Minibinder designs against the acetyltransferase Pat

The starting design is a 64-residue helical minibinder that lays its first helix against strands and neighbouring loops of its target, the protein lysine acetyltransferase Pat from Pseudomonas.

Target sequence: MITGQSTAEHLAAFRPAATEEHWIEALKDGTHVLIRPLQEQDREREFQFIKHLSAGSRRLRFMGTFSEADAPLMDRMMDLDYEKRMAYVALVHKDGQLIEIGVSRYASTPGADQCECAITVADDWQRRGLGTLLGGHLIDAARRNGVKTMSSTDMATNYGMHCLARNLGFTSRYPSEGFSEIIHELDLGK

Starting design: MSREEEIRLLRNFARLIEEVAERRGDEELRRRIESEAARVDEEIPGGDVSRIFKEVVKRLKEAP

Here is the predicted structure of the unmutated complex.
Amino acid sequence: MITGQSTAEHLAAFRPAATEEHWIEALKDGTHVLIRPLQEQDREREFQFIKHLSAGSRRLRFMGTFSEADAPLMDRMMDLDYEKRMAYVALVHKDGQLIEIGVSRYASTPGADQCECAITVADDWQRRGLGTLLGGHLIDAARRNGVKTMSSTDMATNYGMHCLARNLGFTSRYPSEGFSEIIHELDLGK
Amino acid sequence: MSREEEIRLLRNFARLIEEVAERRGDEELRRRIESEAARVDEEIPGGDVSRIFKEVVKRLKEAP
């Protein structure tokens, strides 16, 4: 029963459609970024983002299985319903163009309360707090969409992801039969 | 931070605000930011462009 609700309470309860969300946030160095859901108009930006990742960063993102960005990969990257498959893009304006400098995404297993996530930041933009911002928005979206557990499986040598996961509140463990990979998990109900 | 770096940061900020204003259909904000960005591009000495941008961002981020 709702009685005497103020305008502020109605606005606080408002939740725009995922594709209408956008934030302007500051990095540690004072640079502002625009964070919003990844949309089809970003297909070329996403392609250029992947293409310009260093070989090391690309290897860590794709766990050593990447050969080149092709149409099937881009179709998968852009296949979002903003509920079970979600992605946020971080943009800056440079030299007259919007440039993608980071992305966070998750995909839920059908019928499960769990999702897997990936967070990638362009090499020149790392260690400025962007991964935490992108991860925070992704976690909020997963929580709103009813996901109970978010996980990431990464190469054990992906120290950047380990530090980021800790900052976001994930707990980490090695699989029972090896130390080449590490699993980061977050309980979204807490 | 150098003045040149500050101006680059303000240009980036202004363009992102223009992007948001266009998506929201807020034409008055778009024109105002475009005008103030042009003043930053002219490197007007002693101007308070940074204060104007900060105030506009504050209003844009706050609910009415």

Along that helix, binder L9, F13, L16, I17 and V20 form a nonpolar face, while binder N12, R15, E19 and R23 bring polar or charged side chains to the target. All structures and binding outcomes here come from computation, and none has been measured. Each design is made from, and compared with, the best one so far, called the reference. Edits always refer to the binder.

1. Problem: Binder N12 hydrogen-bonds to the backbone of target H32 and H93. What does N12Y do? Solution: Predicted binding is weaker, and the binder cannot be placed reliably. A bulky tyrosine probably cannot reproduce the bonds made by the short asparagine amide.

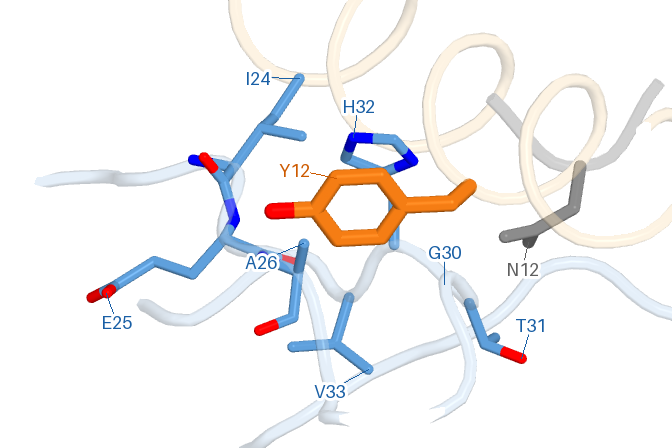
N12Y laid onto the reference pose, with the old side chain gray, the new one orange and target residues, including T31, H32 and V33, blue. Dashes in these pictures mark polar contacts in a single prediction; the text counts only contacts that most of the models share.

2. Problem: Binder N12 bonds to the target backbone, V20 rests against target H22 and I24, and binder R23 hydrogen-bonds to target Q39 near the like-charged target R36. How do N12E, V20Y and R23A fare together? Solution: Predicted affinity falls, with no dependable pose to inspect. An acid facing the backbone or a large ring at position 20 could be responsible, but the effects cannot be separated.

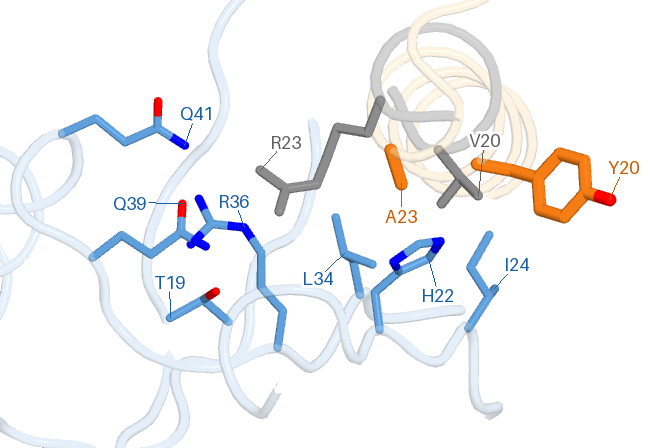
R23A and V20Y overlaid on the reference pose, near target H22, I24, R36 and Q39.

3. Problem: Binder I17 touches target I24, binder E19 lies against target L98, and binder A63, in the third helix, has no lasting contact. What follows from I17F, E19Y and A63T? Solution: This design is a poorer predicted binder, and its placement is uncertain. The added aromatic rings may crowd the interface, though no single edit can be blamed.

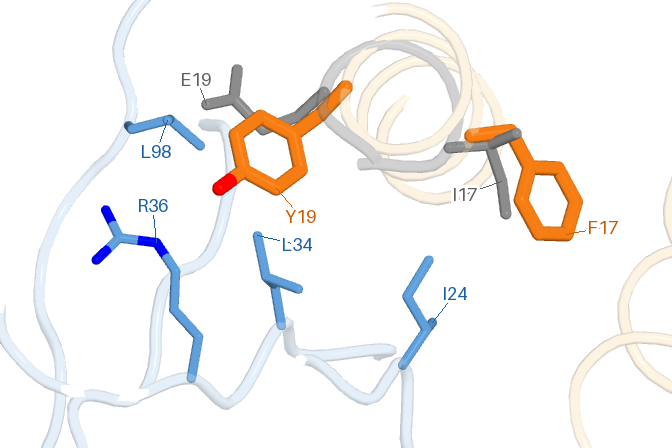
E19Y and I17F on the reference pose, with target I24, L34 and L98.

4. Problem: Binder F13 sits against target I24 and H32, binder R24 grazes target H22, and binder F53, in the third helix, makes no regular contact. What happens with F13Y, R24K and F53R? Solution: The combination is predicted to be harmful and yields no trustworthy pose. One possibility is that a charge in place of the ring at position 53 disturbs packing between the binder's helices.

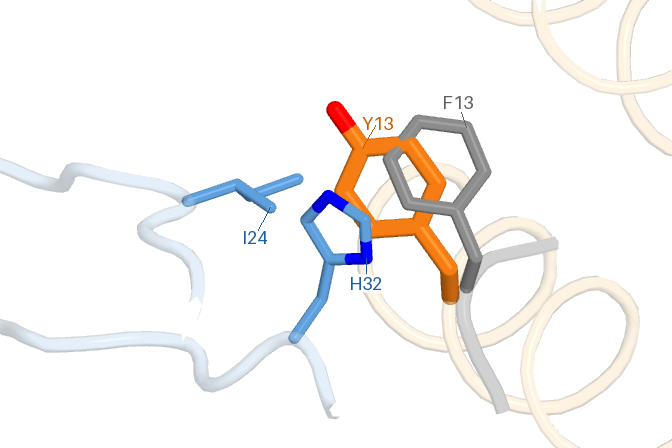
F13Y superimposed on the reference pose, beside target I24 and H32.

5. Problem: Binder N12 bonds to the target backbone, while binder I17 meets target I24 and binder R24 brushes target H22. What do N12S, I17L and R24P do? Solution: Predicted affinity is lower, and the new contacts are unresolved. Serine may be too short for the backbone bonds, and proline tends to disrupt a helix, so either could contribute.

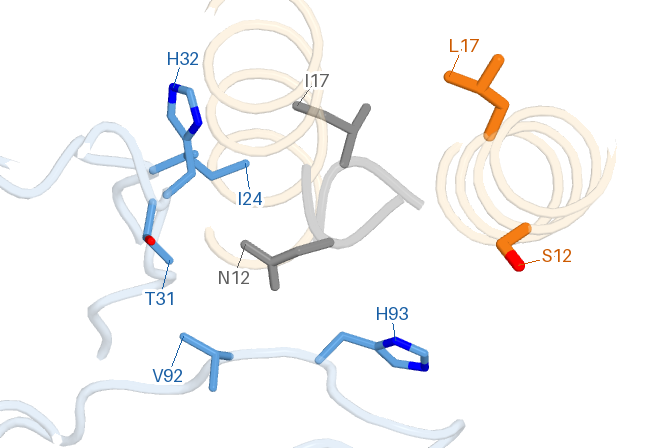
N12S and I17L laid onto the reference pose, with target I24, H32 and H93.

6. Problem: Binder L16 nestles among target H32, V33, L34 and V92. How does L16F compare? Solution: It is a poorer predicted binder with no settled position on the target. Phenylalanine is also nonpolar, so the likely difficulty is its larger, flatter shape.

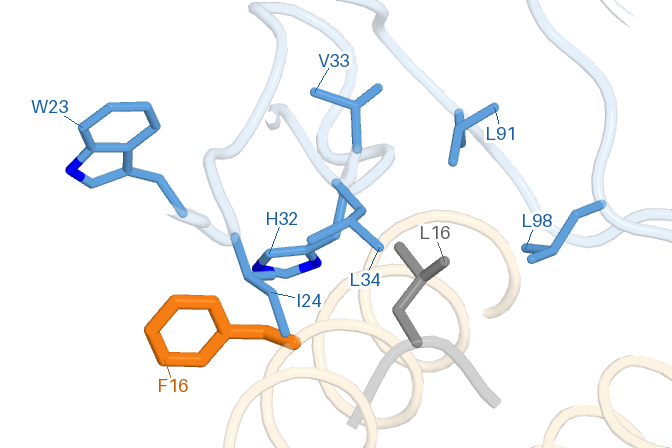
L16F on the reference pose, among target H32, V33, L34 and L91.

7. Problem: L16Y puts a ring with a hydroxyl into the same patch, around target V33 and L34. What is the result? Solution: Predicted binding is weaker than with leucine, and no reliable pose emerges. Tyrosine probably shares phenylalanine's trouble with bulk and adds a polar group that is costly to bury.

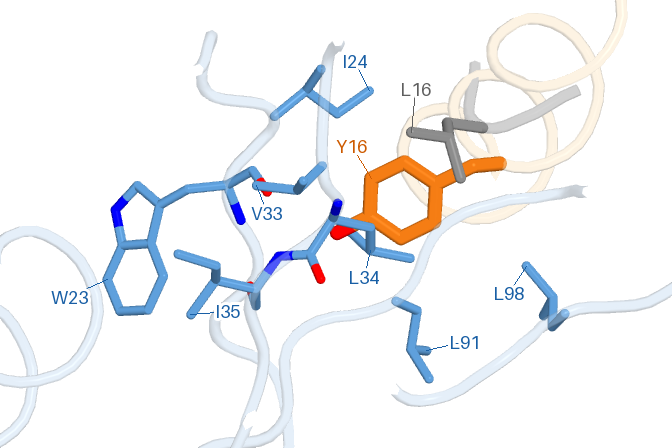
L16Y overlaid on the reference pose, near target I24, V33, L34 and L91.

8. Problem: L16K exchanges the leucine lying against target H32, V33, L34 and V92 for a flexible, charged chain. How does it fare? Solution: Predicted affinity falls, and the pose is again uncertain. Burying a charge in this largely nonpolar patch is likely unfavourable. Together, the edits at position 16 suggest that both shape and nonpolar character matter. The starting design remains the reference.

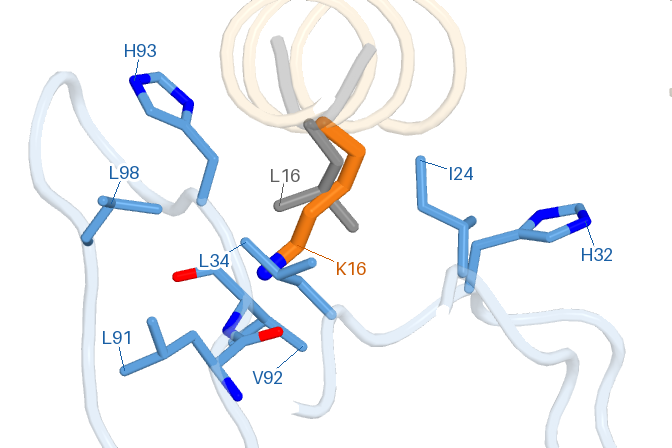
L16K laid onto the reference pose, with target H32, L34 and V92.

9. Problem: Binder I17 rests on target I24, whereas binder I33, in the second helix, and P64, at the chain's end, have no steady hold on the target. What comes of I17V, I33V and P64L? Solution: Predicted binding is much stronger, and this design becomes the reference. Binder V17 and L64 only brush target I24, binder V33 still lacks a lasting contact, and binder L16 now also meets target I24. Smaller side chains may let the helices settle better, but these modest contact changes do not explain so large a gain, and no edit can be credited alone.

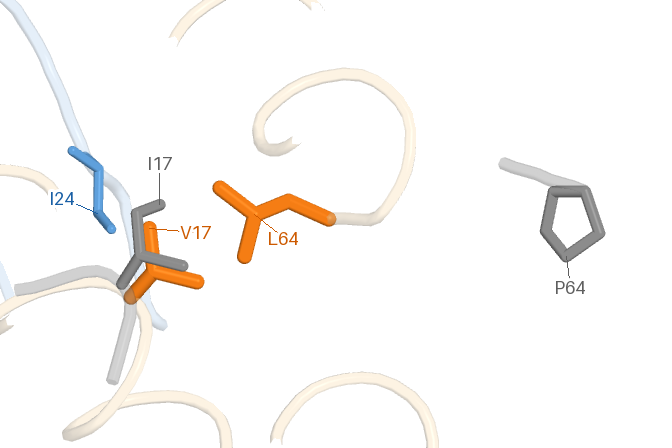
I17V and P64L beside target I24.

10. Problem: Binder F13 lies against target I24 and H32. What does F13Y do on its own? Solution: Predicted affinity rises, and the edit is carried forward. Binder Y13 touches the same residues, so the contacts do not explain the gain; its hydroxyl may suit a partly exposed spot. The loss in design 4 therefore probably came from the accompanying edits or the different background.

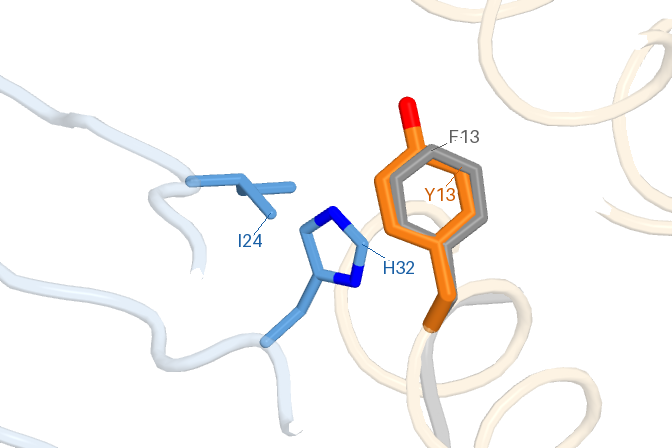
F13Y with target I24 and H32.

11. Problem: Binder N12 still hydrogen-bonds to the backbone of target H32 and H93. What happens when N12Q lengthens it by one carbon? Solution: Predicted affinity is far lower. Binder Q12 bonds to the backbone of target H32 and leans on that residue, but the bond to target H93 is gone. Binder L9 also loses target T31, and binder V20 loses target I24, suggesting that the longer amide shifts the helix.

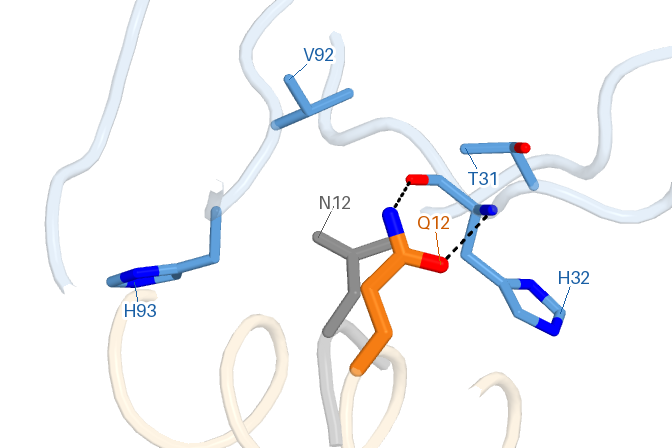
N12Q among target T31, H32, V92 and H93.

12. Problem: Binder R23 hydrogen-bonds to target Q39 and lies against target R36, which is also positive. What is the effect of R23A? Solution: The edit is predicted to be helpful and joins the reference. Binder A23 rests on target H22, while binder E19 and V20 lose contact with target L34. Relief of charge repulsion plausibly outweighs the lost bond and packing. In hindsight, N12E or V20Y is the likelier cause of the loss in design 2.

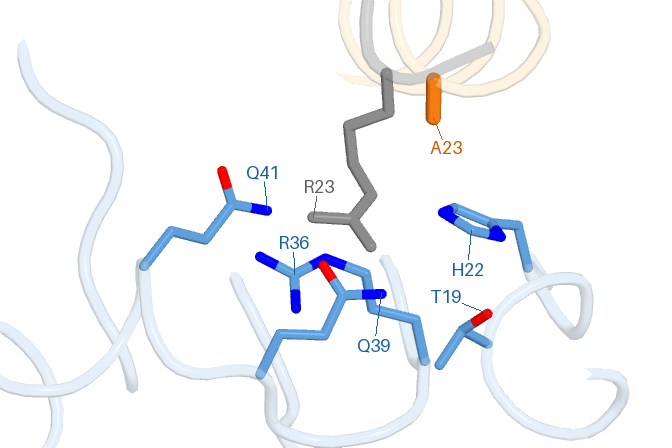
R23A near target H22, R36 and Q39.

13. Problem: Binder V20 sits against target H22 and I24. How does V20T, which swaps a methyl for a hydroxyl, compare? Solution: Predicted binding is far weaker. Binder T20 keeps target H22 but loses target I24, and binder F53 loses the contact it has with target H32 in the reference. Since the size hardly changes, polarity beside the target's isoleucine is the likely cause.

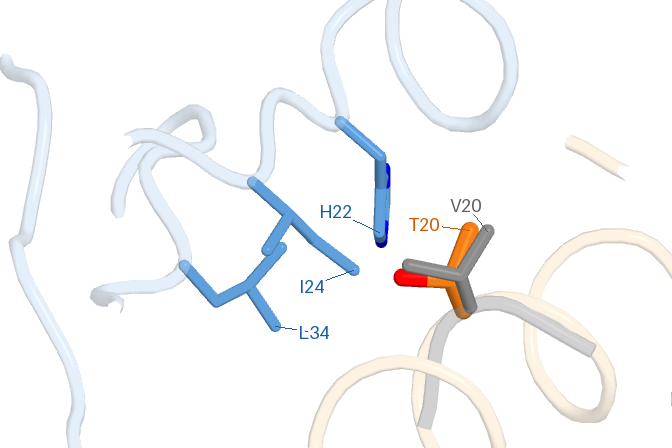
V20T with target H22, I24 and L34.

14. Problem: Binder R15 lies along target H93 and hydrogen-bonds to it. What does R15K change? Solution: Predicted affinity is about the same, and the reference keeps arginine. Binder K15 still rests on target H93 without the hydrogen bond, which suggests that this bond adds little.

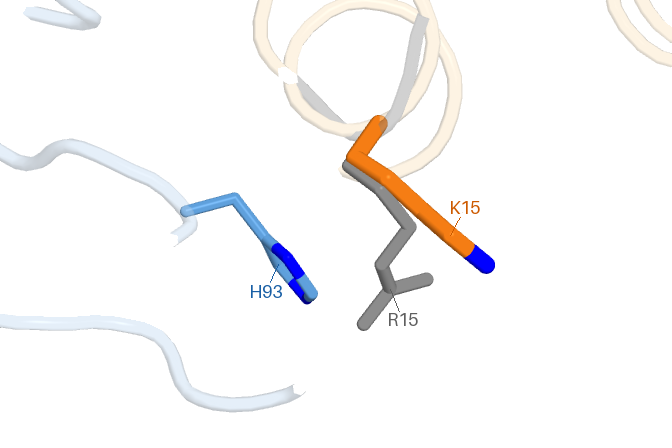
R15K beside target H93.

15. Problem: Binder N12 bonds to the target backbone, binder L16 fills the patch around target V33 and L34, and binder V57, in the third helix, skims target H32. How do N12Q, L16M and V57L fare? Solution: The design is a much poorer predicted binder and cannot be positioned with confidence. Given design 11, N12Q could account for the loss, leaving the effects of L16M and V57L unknown.

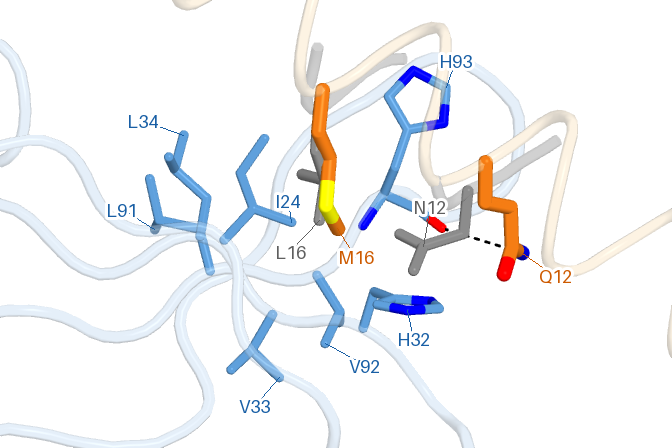
L16M and N12Q with target H32, V33, L34, V92 and H93.

16. Problem: The reference now carries R23A, and binder N12 retains its bonds to the backbone of target H32 and H93. What does N12Q alone do here? Solution: Predicted affinity falls steeply. This time binder Q12 bonds to the backbone of target H93 and lets go of target H32. Binder E19 gains contact with target H93, but binder R15 loses its bond to that residue and binder L16 loses target L34. In both backgrounds, glutamine seems too long to bridge the backbone sites as asparagine does.

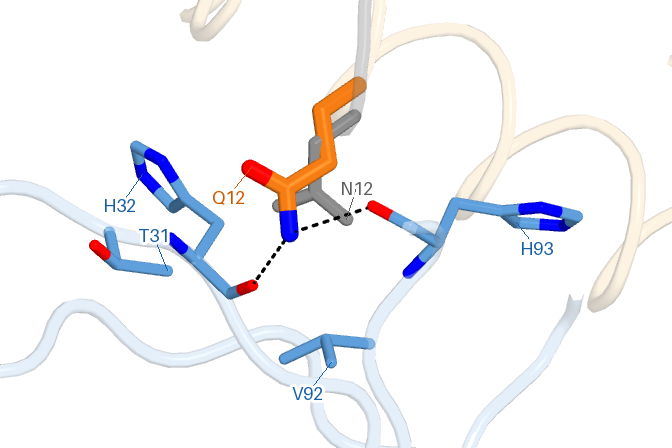
N12Q shown with target T31, H32, V92 and H93.

17. Problem: Binder E34, in the second helix, has no persistent target contact. What does the charge reversal E34R do? Solution: The edit is predicted to be harmless but brings no clear gain, so it is not kept. Binder R34 likewise has no lasting contact, which probably explains the tolerance. Binder R15 loses its hydrogen bond to target H93, again with no evident cost.

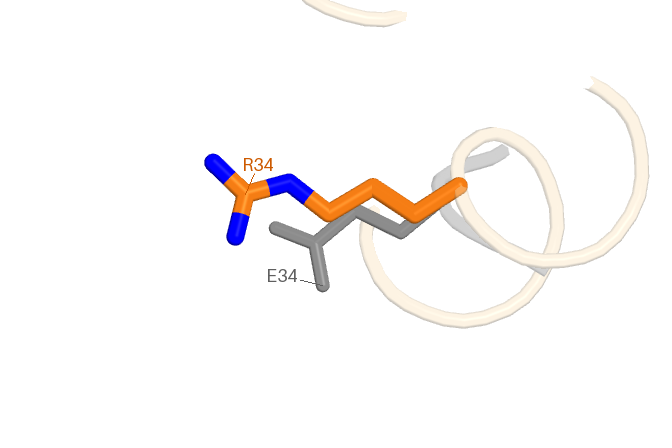
E34R, with no target residue near enough to be drawn.

The best design overall is design 12, which carries F13Y, I17V, R23A, I33V and P64L. Its predicted binding is far stronger than that of the starting design, and its interface is modelled with confidence.

Final design: MSREEEIRLLRNYARLVEEVAEARGDEELRRRVESEAARVDEEIPGGDVSRIFKEVVKRLKEAL

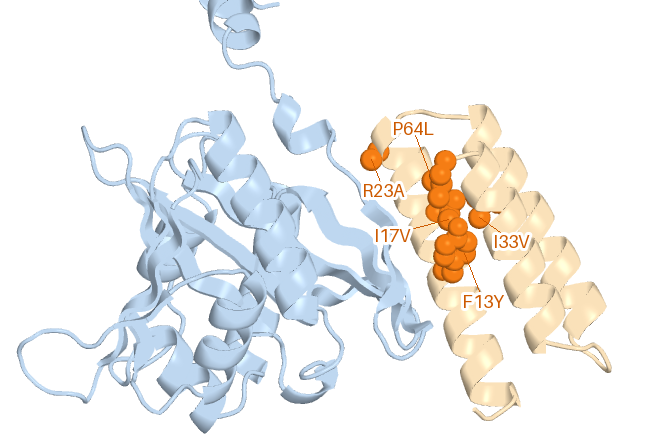
The whole final complex, with the target pale blue, the binder pale orange and the side chains that differ from the start as orange spheres.

The predictions favour a binder whose first helix carries the interface, with support from binder F53 against target H32. They favour asparagine at binder position 12, bridging the backbone of target H32 and H93; leucine at 16, among target H32, V33, L34 and V92; and a small nonpolar valine at 20, against target H22 and I24. Tyrosine is preferred to phenylalanine at 13, over target I24 and H32, and alanine to arginine at 23. Valine at 17 fits beside target I24, although its predicted benefit is seen only together with I33V and P64L.

Lysine at binder position 15 and arginine at 34 leave predicted affinity about level. The changes to avoid, on these predictions, are a longer or bulkier side chain at 12, an aromatic ring or a positive charge at 16, a polar group at 20, and a positive charge at 23 next to target R36.